Researcher: The target is an antibiotic biosynthesis monooxygenase from Xanthomonadaceae, or possibly one domain of it: MKLDDWFGGANIVEARAKIVAILTAKPGQARALEELLRGMVAPSRAEPGNLRWDIWQDSAEPGRFVLDELYRDQAAVAAHRGTAHFQHYLAVIDTLAQRQAHVVLPFVVADLVPAPSTREPKPGDAT

The starting design is an 84-residue minibinder: NAEKSEAQRRREAARAVERLIGAVGKALQEKGPSRELRRYLRRLRRLARRSDDRYLIVEILGMMKVVRRELERRRAAGEDDDDQ

Co-folded model of the target and the binder:
Amino acid sequence: MKLDDWFGGANIVEARAKIVAILTAKPGQARALEELLRGMVAPSRAEPGNLRWDIWQDSAEPGRFVLDELYRDQAAVAAHRGTAHFQHYLAVIDTLAQRQAHVVLPFVVADLVPAPSTREPKPGDAT
Amino acid sequence: NAEKSEAQRRREAARAVERLIGAVGKALQEKGPSRELRRYLRRLRRLARRSDDRYLIVEILGMMKVVRRELERRRAAGEDDDDQ
């Protein structure tokens, strides 16, 4: 499988895009980090292409947060990264936390849709 | 020592990619001229060629496809504002 085969054509442009970020507060910065992240919620969720923007907290390390972000497509991710709230976040986050962030795409799996009489699985679905 | 660590270089490169993608996203939202999008496409291409980070390359190539698709849409719709 060549990279272009999975990222070429309409699939990468139209596929859902997810961002998973892990943020571990630096010493003394947990409260500031929490405040920054809370301020991101409403404006990120208001973006037309955002489908999810949730904060999860590590069950064992209260200064570690996980961002669960879902966007309609790659253009929506780009739009998010162009917002003022994202630009502010990006400008300050490294002073508050160690950050790992990954843009991830759907992994093709079996997509068996119970038929309402006329739908067939699409070519290319993993079954 | 005076040299940046590998991890620090990777973080700095990732931040630069995030900023450039953000600039592209803003240009797309504001319906910026096709000349501007083509300049971003060239910058993305240069960044991809210089990178040795597979994850960053994938993000850059994905964004290049987004920009190319928008430019193609404009051309097909007669909305291309480039000088001929």

How does it sit?

Modeller: Every structure here, and every gain, loss or tie, is a computational estimate rather than a measurement. The binder uses helices 1 and 3. On helix 1, Glu18 forms salt bridges with target Arg81 and Arg99, while Arg15 pairs with target Asp94. On helix 3, Glu59 also pairs with target Arg81, Lys65 with target Asp4, and Arg69 with target Glu14. Binder Ile21 and Met63 rest against target Ala78.

Researcher: Suppose someone swaps in A23L/G25E/Q29K. Is that an upgrade for binding?

Modeller: No, a large predicted downgrade. The variant cannot be placed reliably. In the parent, helix 1's Ala23 makes no lasting contact, Gly25 grazes target Ala78 and Ala79, and Gln29 leans on Ala79. Glutamate may not fit where glycine sits, but the mutations aren't separated.

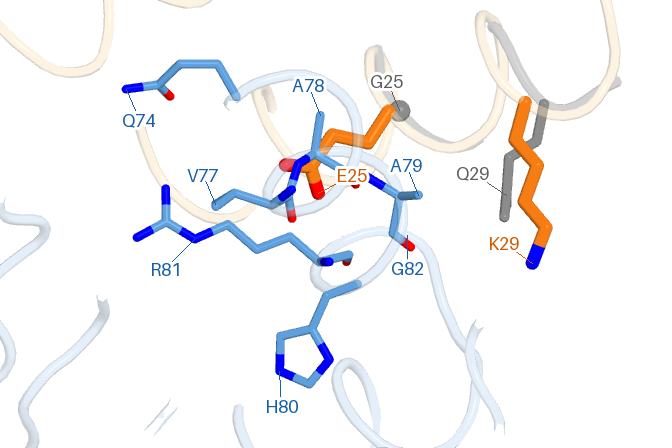
G25E/Q29K overlaid on the parent's pose near target Ala78 and Ala79, with old side chains gray, new ones orange and target residues blue. The close-ups each come from a single predicted structure, whose polar contacts are dashed; the text counts only contacts that most of the models share.

Researcher: Does E18D/K26P/V58A bring about stronger binding than the parent's?

Modeller: No, predicted binding weakens sharply, with no dependable pose. Aspartate may be too short for Glu18's salt bridges, proline could disrupt helix 1, and alanine trims Val58, which touches target Phe7. Any could contribute.

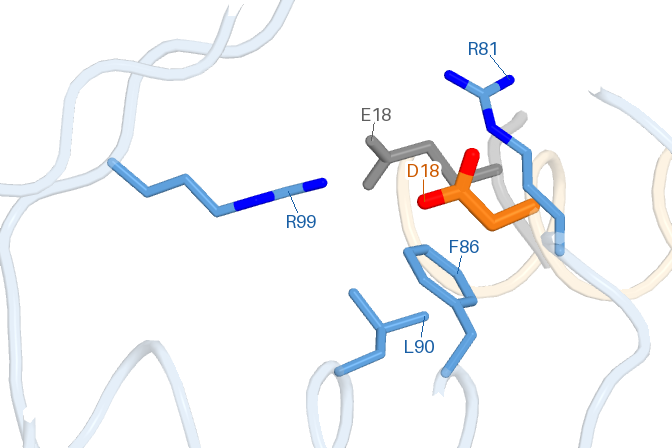
E18D with target Arg81, Phe86, Leu90 and Arg99.

Researcher: How does R15T/G62I look for binding?

Modeller: Very promising: predicted binding improves greatly, and this becomes the parent. Thr15 keeps its contact with target Leu90, giving up the Asp94 salt bridge but removing a positive charge near target Arg99. On helix 3, Gly62 only brushed target Ile12, whereas Ile62 nestles against Leu3, Ile12 and Gln74. Less repulsion and better hydrophobic filling could both help.

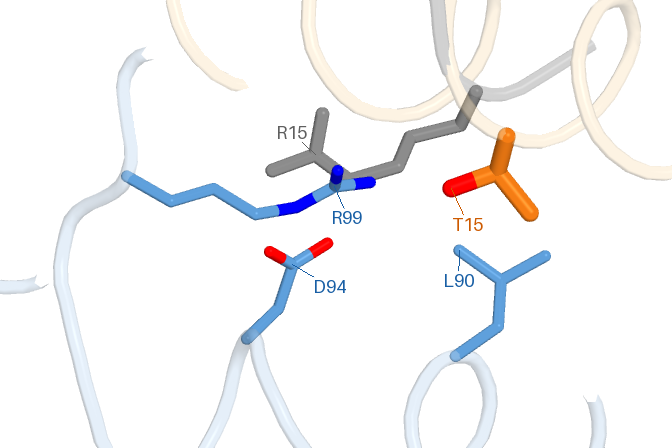
R15T with target Leu90, Asp94 and Arg99.

Researcher: Would Q29M/K65M be an upgrade?

Modeller: No, a predicted downgrade. Met29 sits more firmly against target Ala79. Met65 touches target Leu3 and Val13 but loses lysine's Ile12 contact and Asp4 salt bridge. I suspect the lost charge outweighs the new nonpolar contacts.

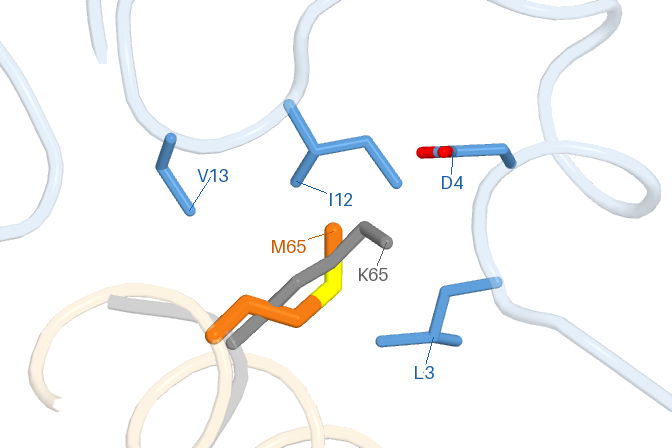
K65M with target Leu3, Asp4, Ile12 and Val13.

Researcher: Does E18I/Q29E/E59W strengthen binding?

Modeller: No, modelled binding weakens. Ile18 still touches target Arg81 and Phe86 but cannot form salt bridges, Trp59 finds no steady partner, and Glu29 only skims the target. Target Arg81 loses its acidic partners, a plausible cause.

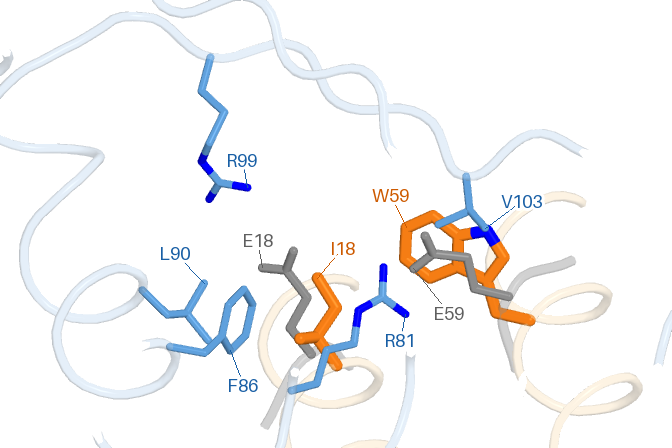
E18I/E59W with target Arg81, Phe86, Leu90, Arg99 and Val103.

Researcher: How does R11Y/I62V look?

Modeller: Poor; predicted binding deteriorates. Binder Tyr11 lies against target Asp94 as arginine did, and Val62 keeps isoleucine's partners. The contacts don't explain the drop, though the smaller valine may fill its space less well.

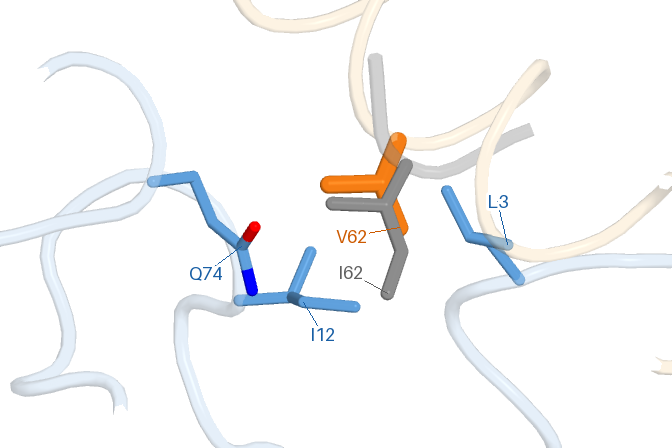
I62V with target Leu3, Ile12 and Gln74.

Researcher: Suppose we take A14R/K26L/Y55S. An upgrade?

Modeller: Yes, a predicted upgrade, and it is carried forward. Binder Ala14 had no lasting contact, but Arg14 stretches along target Arg99 and Ala101, despite the like charge of Arg81 nearby. Leu26 grazes target Gly82 as lysine did, and Ser55 gives up tyrosine's contact with target His102. Elsewhere, binder Thr15 gains a hydrogen bond to target Arg99, and Val58 meets target Trp6. The credit can't be divided.

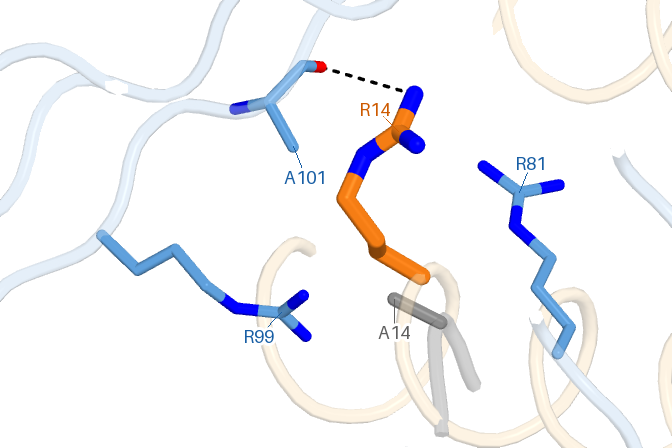
A14R with target Arg81, Arg99 and Ala101.

Researcher: Does G32D/M63F/K65R bind more strongly than this parent?

Modeller: No, predicted binding about matches it. Phe63 adds target Gln74 and Val77 to methionine's Ala78 contact, Arg65 preserves the salt bridge to target Asp4, and loop residue Asp32 stays off the interface. Binder Arg14 meanwhile slips off target Ala101, so gains and losses may cancel.

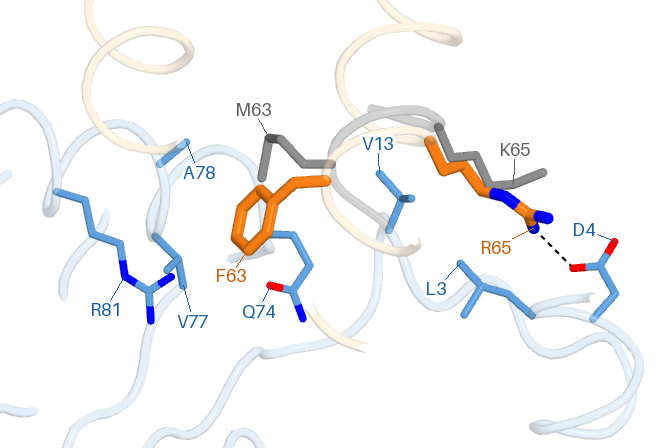
M63F/K65R with target Leu3, Asp4, Val13, Gln74, Val77 and Ala78.

Researcher: How does E3G/R49K/K65R look?

Modeller: Unremarkable, with predicted binding essentially unchanged. Binder positions 3, in a loop, and 49, on helix 2, have no steady target contact either way. Arg65 trades target Ile12 for Leu3 and again pairs with Asp4, suggesting that either positive residue serves.

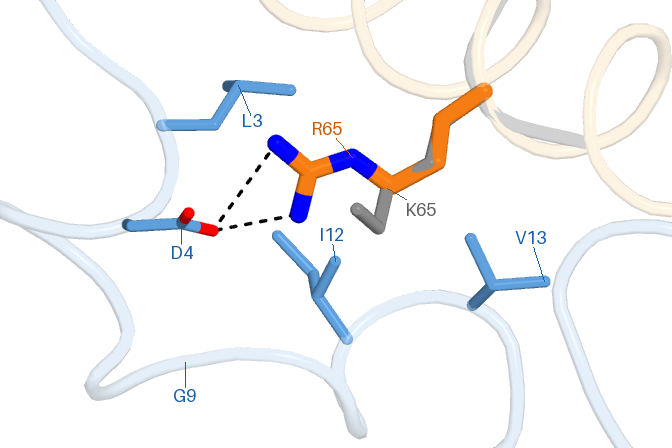
K65R with target Leu3, Asp4, Ile12 and Val13.

Researcher: Is L26T/E59Y an upgrade?

Modeller: No, a computed downgrade. Thr26 skims target Gly82 just as leucine did. Tyr59 keeps the contact with target Val103 but loses the Arg81 salt bridge, and binder Arg14 leaves target Ala101. The missing acid is my leading suspect.

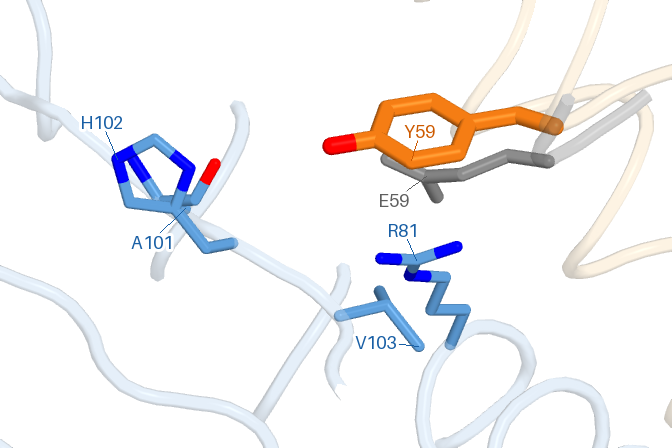
E59Y with target Arg81, Ala101, His102 and Val103.

Researcher: Does R11A/G32D bring stronger binding?

Modeller: Yes, stronger binding is predicted, making this the parent. Binder Arg11 only brushed target Asp94, while Ala11 hydrogen-bonds through its backbone to target Arg99. Thr15 gains a hydrogen bond to target Asp94, and Leu26 settles against target Gly82. Asp32 still makes no contact. Those Thr15 and Leu26 gains also appeared in the earlier, neutral G32D variant, so removing a long positive side chain near Arg99 is the likelier explanation, though it isn't isolated.

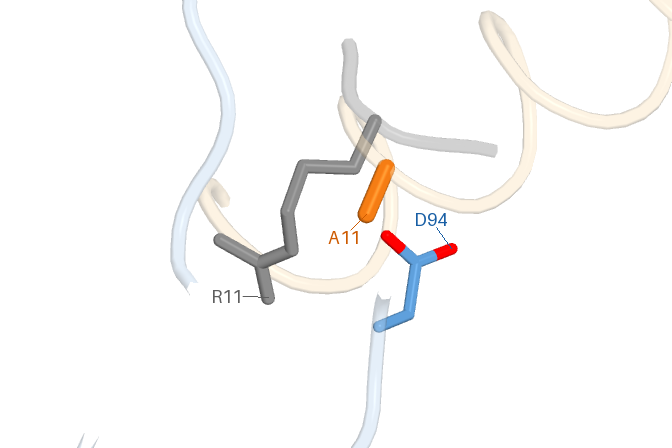
R11A with target Asp94.

Researcher: How does R19W/L26N look?

Modeller: Much the same, by prediction. On helix 1, Trp19 rests on target Leu90, which arginine only grazed. Asn26 stays against target Gly82 and hydrogen-bonds to its backbone. These added contacts bring no evident benefit.

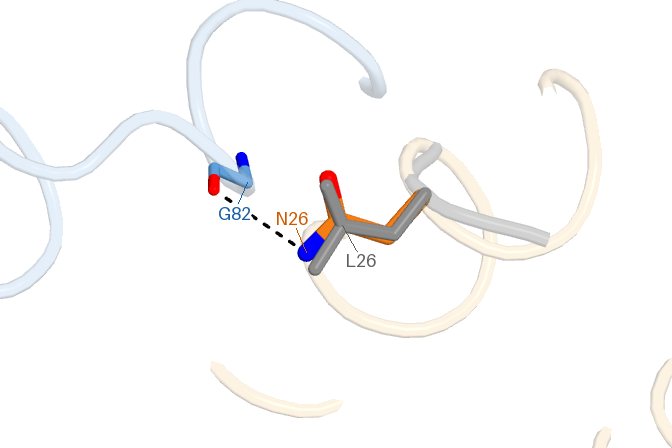
L26N with target Gly82.

Researcher: Suppose someone swaps in E18K/E59D. An upgrade?

Modeller: No, a large predicted downgrade, with no trustworthy placement. Lys18 would put a positive charge where glutamate paired with target Arg81 and Arg99, and Asp59 may fall short of Arg81. Both plausibly undermine the same charge network.

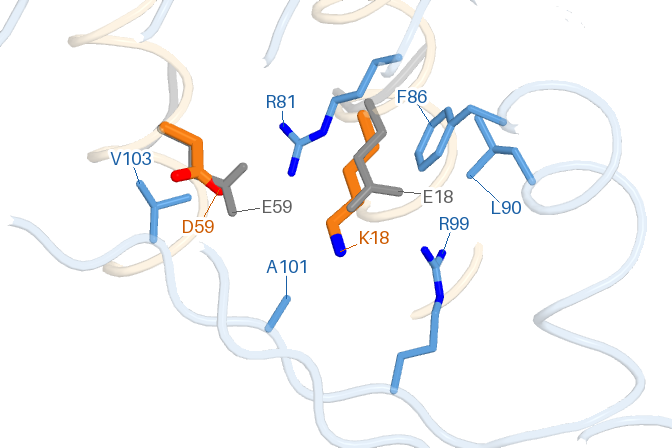
E18K/E59D overlaid on the parent's pose near target Arg81, Arg99 and Val103.

Researcher: Does L26V/L28M strengthen binding?

Modeller: No, modelled binding stays level. Val26 keeps leucine's contact with target Gly82, and Met28 loses only a glancing touch on target Ala75. This stretch of helix 1 seems to accept such modest changes.

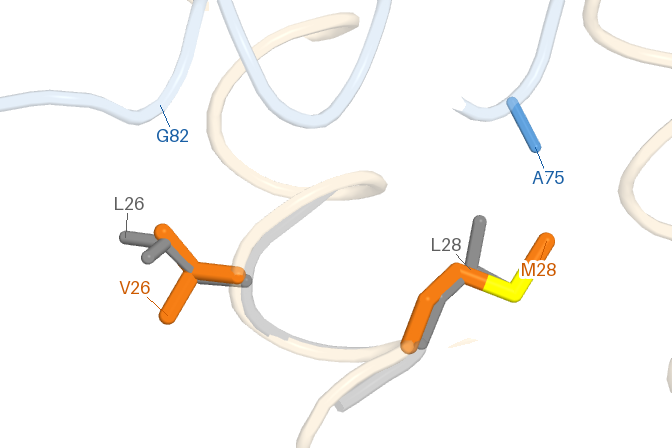
L26V/L28M with target Ala75 and Gly82.

Researcher: How does E18Q/I21L/K65Y look?

Modeller: Very poor; predicted binding deteriorates sharply. Gln18 hydrogen-bonds to target Arg99 but loses the salt bridges and the Phe86 contact. Leu21 keeps target Arg81 but leaves Ala78. Tyr65 touches target Leu3 and Val13 without pairing with Asp4. Glutamine is nearly glutamate's shape, which hints that charge matters, although the other mutations may share the blame.

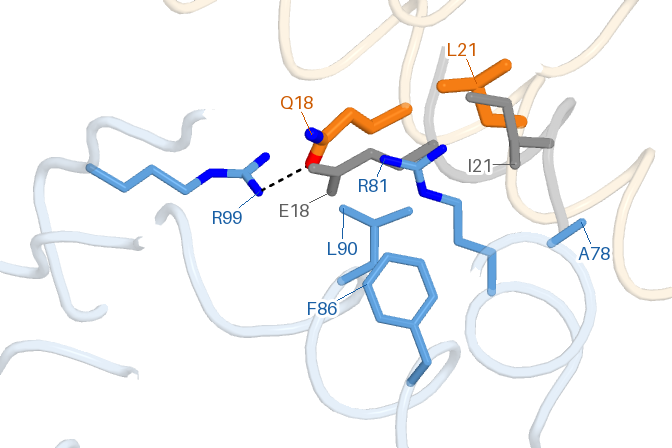
E18Q/I21L with target Ala78, Arg81, Phe86, Leu90 and Arg99.

Researcher: Would I21V/R69Q be an upgrade?

Modeller: No, more of a wash in the prediction. Val21 retains target Ala78 and Arg81. Gln69 stays against target Val13 but loses the salt bridge to target Glu14, so that particular pairing appears dispensable.

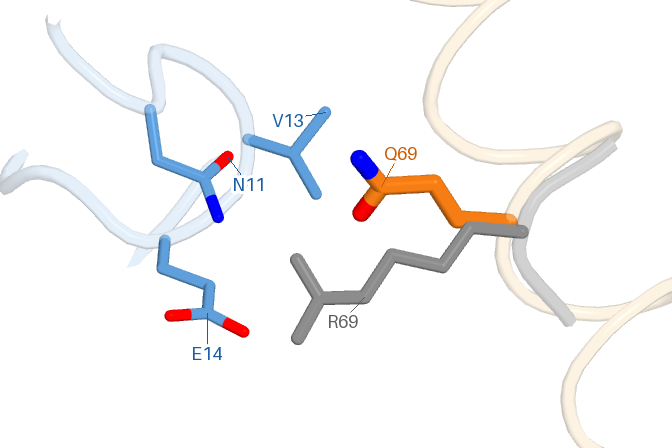
R69Q with target Asn11, Val13 and Glu14.

Researcher: Does E59D/L61I/V66S bring stronger binding?

Modeller: No, predicted binding weakens. Ile61 still touches target Leu3, and Ser66 target Val13, though serine offers less nonpolar surface. Asp59 keeps target Val103 but loses the Arg81 salt bridge. It is still acidic, so reach seems to matter as well as charge.

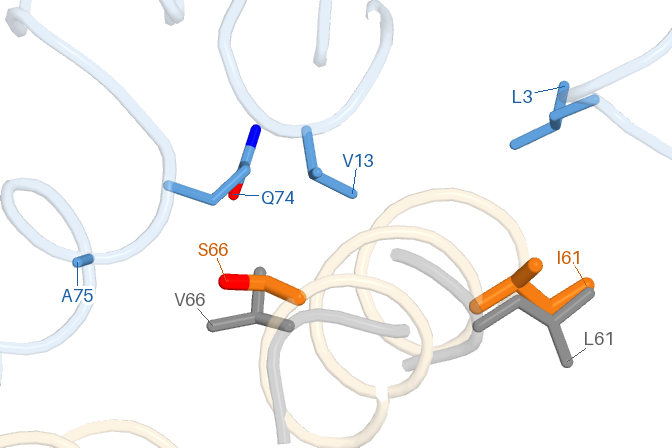
L61I/V66S with target Leu3, Val13, Gln74 and Ala75.

Researcher: Which design comes out best overall?

Modeller: The one carrying R11A/A14R/R15T/K26L/G32D/Y55S/G62I. It is predicted to bind far better than the start, with a confidently modelled interface: NAEKSEAQRRAEARTAVERLIGAVGLALQEKDPSRELRRYLRRLRRLARRSDDRSLIVEILIMMKVVRRELERRRAAGEDDDDQ

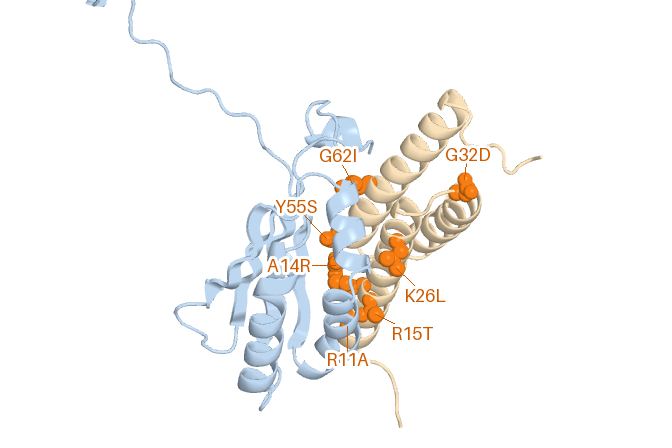
The final complex, with the target pale blue, the binder pale orange and side chains that differ from the start as orange spheres.

Researcher: What does this target want from a binder?

Modeller: The predictions favor glutamate at binder position 18, facing target Arg81 and Arg99, and at 59, also facing Arg81. They favor lysine or arginine at 65, opposite target Asp4. Every variant that abandons these choices fares worse, though always with other mutations present.

They also favor isoleucine at binder position 62, against target Leu3, Ile12 and Gln74, and isoleucine or valine at 21, against target Ala78 and Arg81. Near target Asp94 and Arg99, the best design uses small residues, Ala11 and Thr15, while its Arg14 lies along target Arg99 and Ala101. Binder positions 19, 63 and 69 tolerate the substitutions tried, and 26 accepts leucine, valine or asparagine.

Avoid shortening, neutralizing or reversing the key glutamates, or trading the charge at 65 for hydrophobic contact. Be wary of bulk at 25 and proline within helix 1. Extra contacts alone are no guarantee of better predicted binding.